# Tuning a helical minibinder against an anti-sigma factor antagonist

The binder covered a mostly helical surface of an anti-sigma factor antagonist from a Spirochaetota bacterium, where exposed hydrophobic side chains lay among polar and charged ones. All structures and effects described here came from computational prediction, not measurement.

Target sequence: MKITRKSIDGLVIIKVEGSLVTEHIKQFEKEIYTALEKKNNIIIDFSELSFICSAGLSLLIASHKKAEPKKLKIVITGCSEDIIKLFKLTELDQHLQIKNTIEEARLYISSQ

Starting minibinder, 71 residues: MSEEEEEELRRRVLRWIGRVRRRARELEEEGNPKYARPLYQLTNMILENPDDFMEMALFIVAEEEEEEEEQ

Here is the predicted structure of the unmutated complex.
Amino acid sequence: MKITRKSIDGLVIIKVEGSLVTEHIKQFEKEIYTALEKKNNIIIDFSELSFICSAGLSLLIASHKKAEPKKLKIVITGCSEDIIKLFKLTELDQHLQIKNTIEEARLYISSQ
Amino acid sequence: MSEEEEEELRRRVLRWIGRVRRRARELEEEGNPKYARPLYQLTNMILENPDDFMEMALFIVAEEEEEEEEQ
Repeated sequence: MKITRKSIDGLVIIKVEGSLVTEHIKQFEKEIYTALEKKNNIIIDFSELSFICSAGLSLLIASHKKAEPKKLKIVITGCSEDIIKLFKLTELDQHLQIKNTIEEARLYISSQ
Repeated sequence: MSEEEEEELRRRVLRWIGRVRRRARELEEEGNPKYARPLYQLTNMILENPDDFMEMALFIVAEEEEEEEEQ
């Protein structure tokens, strides 16, 4: 599993590659929470994500709740069909902002 | 938060857990168990961790309030 980060004024892009399993959650959490502390909107790029564990799903929930009072947006992009199905099966797609591409996510964030 | 509000949140989370586990069973019956284990694991984790339970309850409550207002 590999996590990379790119910062652009007011925006952080966090790319997760491979399988996001329990031992990786602290690293993913750190990247998300650090960006929120710095008042950055976040794009999570799952375009090379093959698997997400239950703790990862729970972290997405907690992150959305943490971003909301700060009026920051978290947008998830590039999800495979398997990941989209998992979000729908858990009903998380009703609360997570999901876009197909980073470009669409940037447009969503800039449009409010 | 009153005990009545907390009990209602608990019931809403339990209903969500029931829906998700029903979907997991359906996936197993269809011969597509790939997604069933993560559904069981997520719901088990929520039940066994009170902090995650409360966060999920608040998440679900916001969703249900939106649906009622739209009706």

On the binder's first helix, W16, R19 and R23 gathered around target L89, T90 and E91. Its second helix ran from target D82 to S54, and its third set F59 against target I61, L92 and H95. Each trial was made from, and compared with, the best design so far, called the working design.

## Trial 1: E55A

E55A was predicted to improve binding and was kept. The glutamate had only grazed target A62 and K65, whereas alanine rested against K65. A small, helix-favoring side chain may have fitted more closely here than a long acid, even beside a lysine.

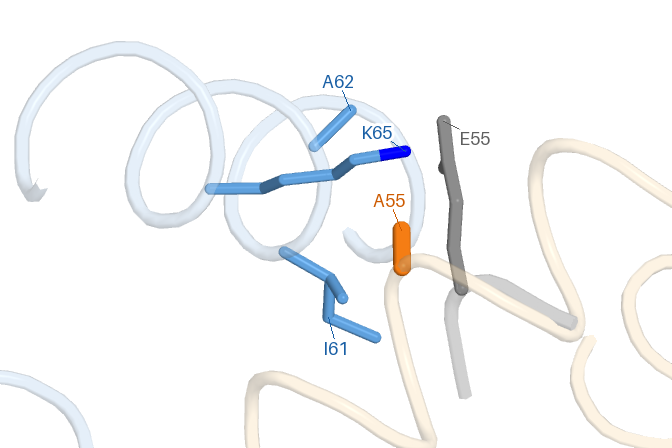
E55A near target I61, A62 and K65, with the old side chain gray, the new one orange and target residues blue. The close-ups each come from a single predicted structure, whose polar contacts are dashed; some don't hold up in repeat predictions, and the text doesn't count them.

## Trial 2: W16R/R23Y/F59S/E63M

With W16R/R23Y/F59S/E63M, predicted affinity decreased sharply. Binder W16 and R23 had hydrogen-bonded to the target backbone and contacted its E91, while F59 and E63 had engaged the region around target H95. The variant could not be placed reliably, and no single change could be blamed.

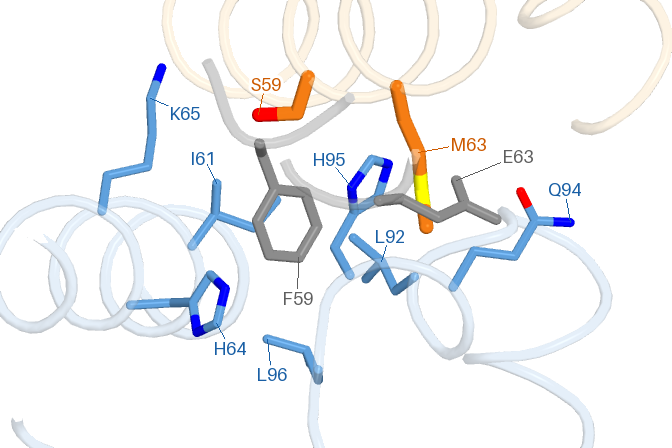
F59S and E63M with target I61, H64, L92, Q94 and H95.

## Trial 3: R23I/M45D/M56W/F59N

R23I/M45D/M56W/F59N was predicted to impair binding severely, and its binding geometry was uncertain. The changes removed an arginine that paired with target E91, enlarged a residue touching target I61, and made two hydrophobic contact residues polar. Any of these could have contributed.

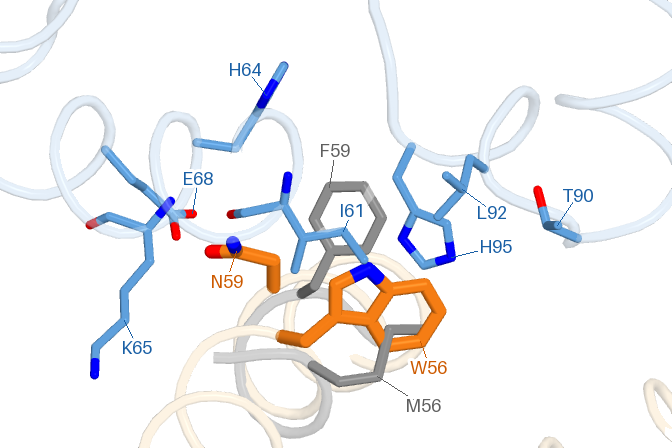
F59N and M56W, laid onto the earlier pose, near target I61, H64, L92 and H95.

## Trial 4: M56W

M56W alone greatly decreased predicted affinity. Methionine had lain against target I61; tryptophan instead met target L92 and hydrogen-bonded to target S58. Binder V20, P38 and L42 each lost a contact, suggesting that the bulky ring unsettled the neighboring helices by more than a new hydrogen bond could repay.

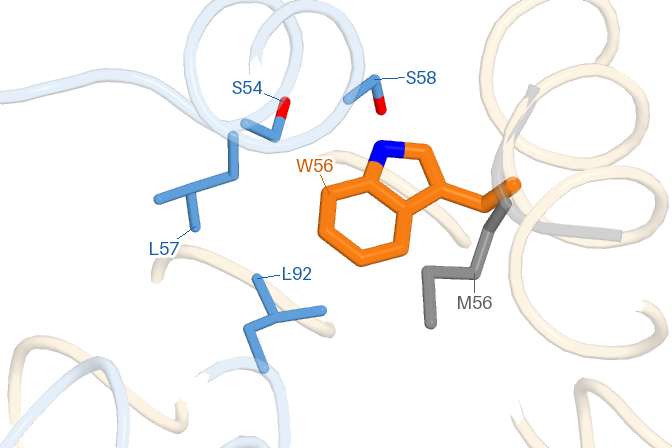
M56W near target S54, L57, S58 and L92, with the old binder laid onto the new pose.

## Trial 5: K34F/L39F/L42M/A55N

Predicted affinity fell steeply with K34F/L39F/L42M/A55N. The original residues had supplied a salt bridge to target D82 and close contacts with target L89, L57 and K65, among others. Reshaping them may have spoiled the fit, but no dependable complex emerged to show how.

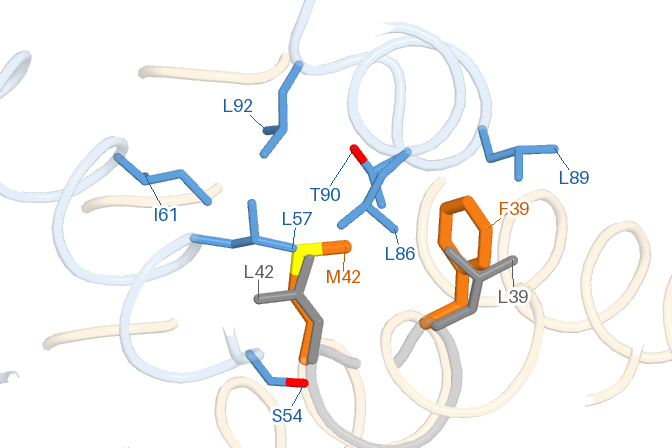
L42M and L39F, laid onto the earlier pose, near target L57, L86, L89 and T90.

## Trial 6: Q41K/L42I

Q41K/L42I was predicted to impair binding strongly and left the binder's placement unresolved. Both original residues had hydrogen-bonded to target S54, L42 through its backbone, and the leucine had nestled among target L57, S58 and T90. Isoleucine branches nearer the backbone and perhaps fitted poorly, though its effect could not be separated from the lysine's.

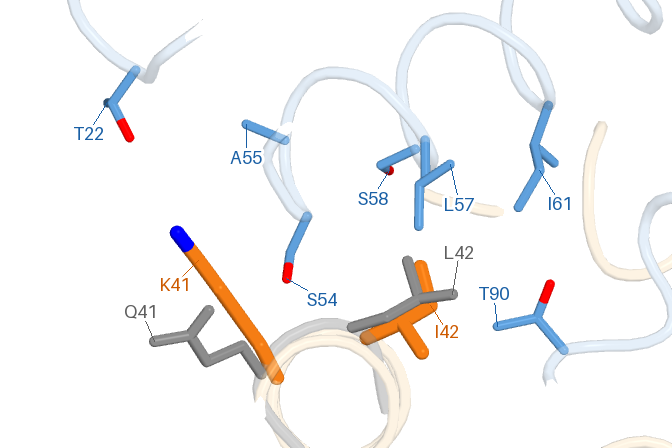
L42I and Q41K, laid onto the earlier pose, near target S54, L57, S58 and T90.

## Trial 7: Y35T/L58V

Y35T/L58V increased predicted affinity, and both changes joined the working design. Threonine gave up the tyrosine's hydrogen bond to target D82 and only brushed target K85 and L89, while valine preserved the contact with target K65. Binder K34 also lost its salt bridge to D82. These contacts did not explain the gain, but suggested that bonds to D82 were dispensable.

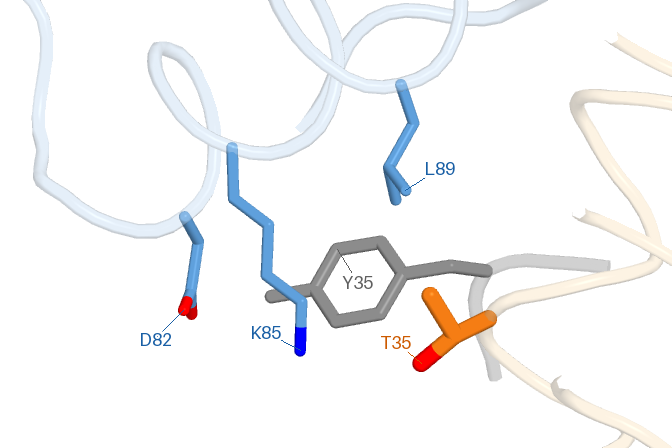
Y35T beside target D82, K85 and L89.

## Trial 8: E65V/E68P

E65V/E68P, in the binder's tail, was predicted to improve binding and was carried forward. Neither glutamate had held a steady contact. Valine now lightly touched target H95 and Q97, while proline found no lasting partner. Binder A55 also reached target A62, and binder A62 gained a backbone hydrogen bond to target H95. A less charged, less flexible tail may have settled more readily.

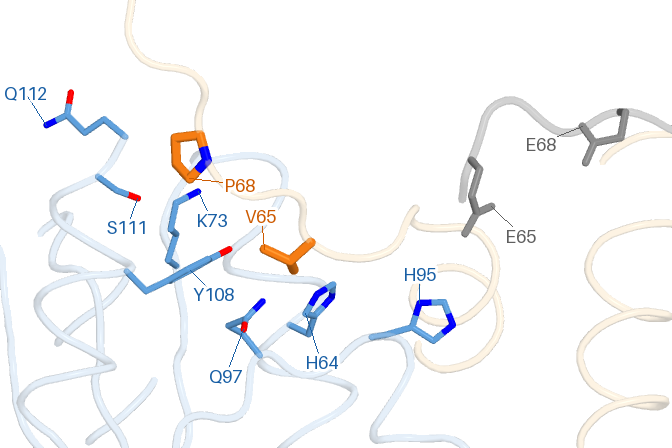
E65V and E68P with target H95, Q97 and Y108, the old binder laid onto the new pose.

## Trial 9: V58L/P68E

V58L/P68E, which restored two starting residues, decreased predicted affinity. Leucine met target K65 as valine had, and binder position 68 still had no stable contact, but the hydrogen bond from binder A62 to target H95 disappeared. At least one of V58 and P68 therefore seemed useful, perhaps indirectly.

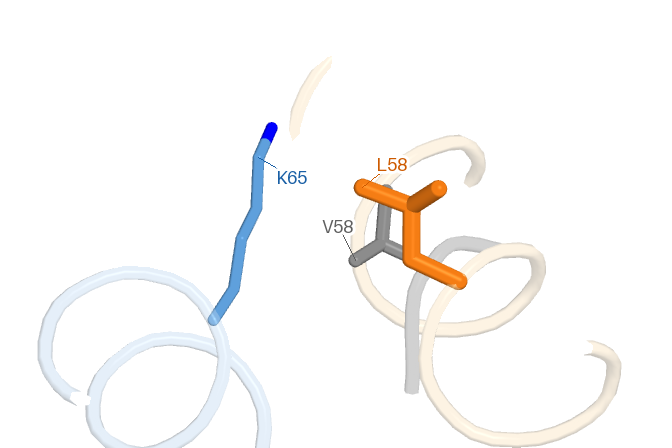
V58L beside target K65.

## Trial 10: F59Y

F59Y caused a large decrease in predicted affinity. Phenylalanine had sat among target I61, H64, L92, H95 and L96. Tyrosine kept only H64, to which it hydrogen-bonded, and the binder shifted. The largely hydrophobic pocket apparently could not accommodate the added hydroxyl in the original arrangement.

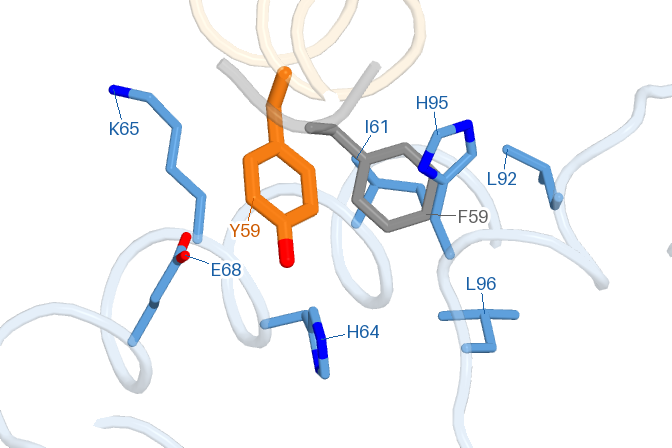
F59Y with target I61, H64, L92, H95 and L96.

## Trial 11: F59L/E69L

F59L/E69L left predicted affinity essentially unchanged and was not adopted. Binder L59 retained the pocket contacts except target L92, while L69 reached target I84, D93 and I98, where glutamate had made no steady contact. Leucine may have been an adequate pocket filler, or the new tail contacts may have offset a loss.

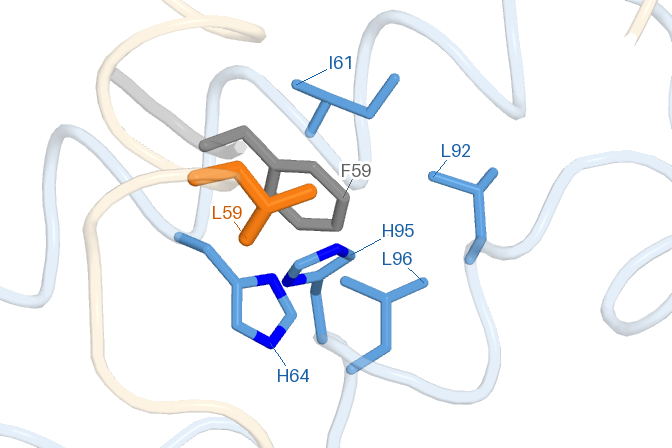
F59L with target I61, H64, L92, H95 and L96.

## Trial 12: Q41K/F59M

Q41K/F59M was predicted to impair binding. Lysine, like glutamine, only skimmed target S54. Methionine held on to target I61, H64 and H95 but missed L92 and L96. A flexible chain probably filled the pocket less fully than the ring, although the lysine may also have mattered.

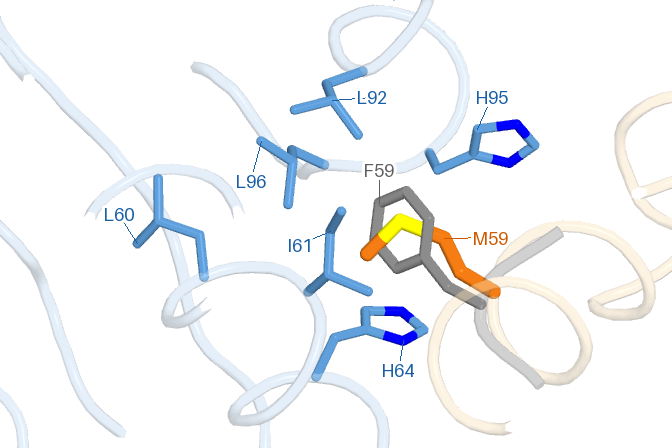
F59M with target I61, H64, L92, H95 and L96.

## Trial 13: R19H

R19H sharply decreased predicted affinity, and no trustworthy pose was obtained. Arginine had formed a salt bridge with target E91. Histidine, being shorter and mostly uncharged at neutral pH, was presumably unable to replace it.

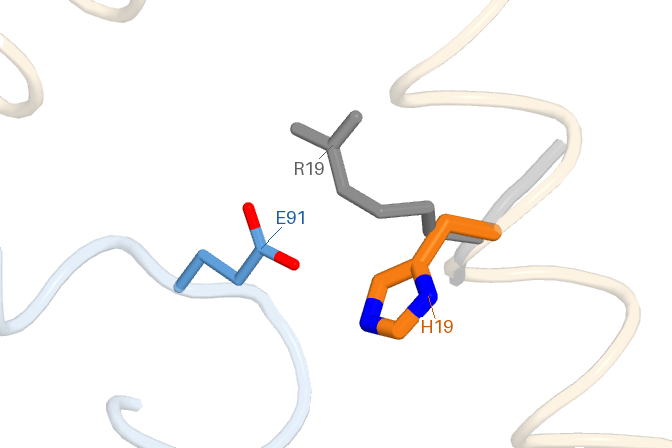
R19H, laid onto the earlier pose, near target E91.

## Trial 14: Q41E/I60Q/A62S/E63S

Predicted affinity increased with Q41E/I60Q/A62S/E63S, which became the working design. Binder S62 kept its backbone hydrogen bond to target H95 and added a side-chain bond, while Q60 gained a backbone bond to H95 as F59 lost its own. Binder E41 and S63 made only glancing contact with target S54 and E68, respectively. Better hydrogen bonding around H95 was a plausible cause, but no change was tested alone.

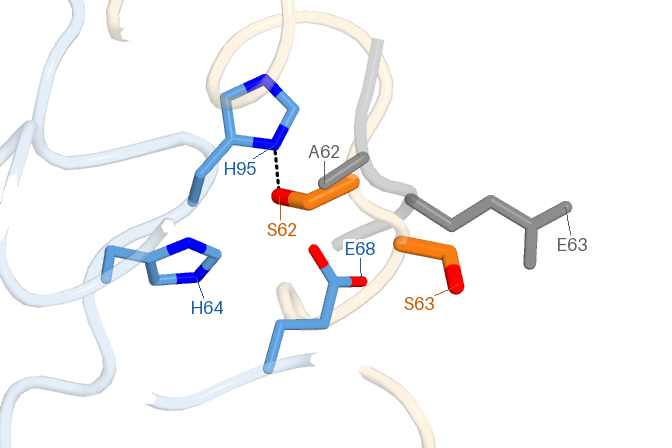
A62S and E63S near target H64, E68 and H95.

## Trial 15: F59A

F59A was predicted to impair binding greatly. Of the pocket residues, alanine reached only target H95, and binder Q60 lost its hydrogen bond there. A methyl group most likely left the pocket largely empty.

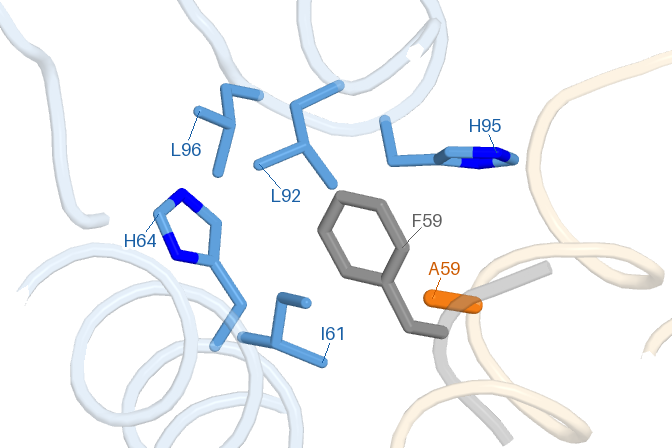
F59A with target I61, H64, L92, H95 and L96.

## Trial 16: T35F/F59A

T35F/F59A brought a large drop in predicted affinity. Where threonine had just brushed target L89, phenylalanine covered target D82, K85, L86 and L89. However, the binder shifted, and A59 lay against target E68, outside the pocket. The added contacts apparently could not make up for the missing ring at position 59.

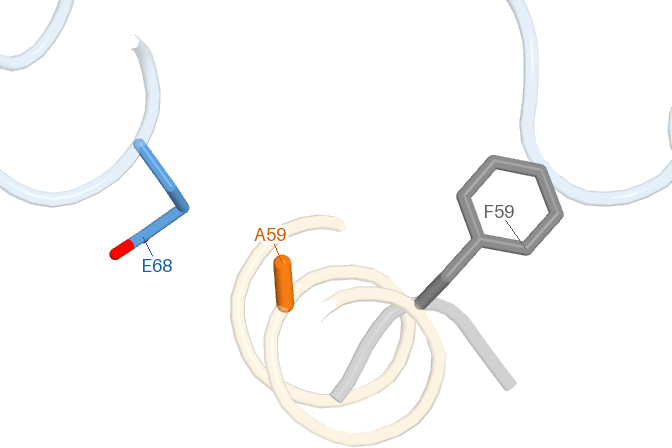
F59A near target E68, with the old binder laid onto the new pose.

## The resulting design

The best design came from trial 14 and carried Y35T/Q41E/E55A/L58V/I60Q/A62S/E63S/E65V/E68P. Its predicted affinity was far higher than that of the starting design, and its interface was modelled with confidence.

Final sequence: MSEEEEEELRRRVLRWIGRVRRRARELEEEGNPKTARPLYELTNMILENPDDFMAMAVFQVSSEVEEPEEQ

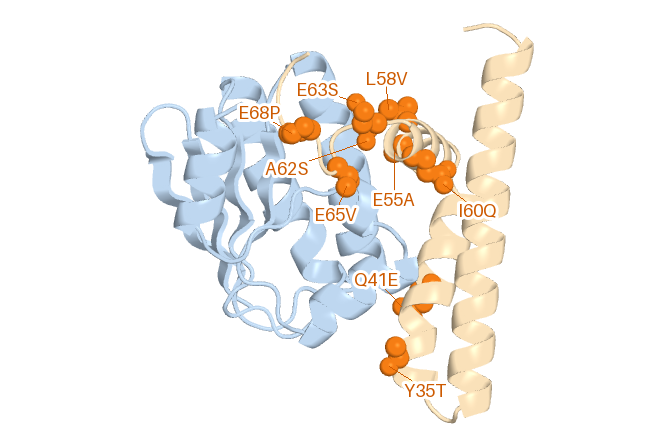
The final complex, with the target pale blue, the binder pale orange and side chains that differ from the start as orange spheres.

## What this target wanted from a binder

The predictions favored a sizeable nonpolar residue at binder position 59, in the pocket of target I61, H64, L92, H95 and L96. Phenylalanine served well, and leucine matched it in the company of E69L. They also favored a long, positive side chain at position 19, facing target E91. Binder W16 and R23 gripped the same region, and hydrophobic L39, L42 and M45 lined the second helix, though these were only changed in combinations.

Near the pocket, the predictions favored small alanine at binder position 55 and methionine at 56. Grouped changes supported valine at 58, hydrogen bonds to target H95 from positions 60 and 62, and a less acidic tail.

The clearest changes to avoid were alanine or tyrosine at 59, tryptophan at 56 and histidine at 19. New hydrogen bonds did not rescue predicted binding when they came with a disrupted hydrophobic fit.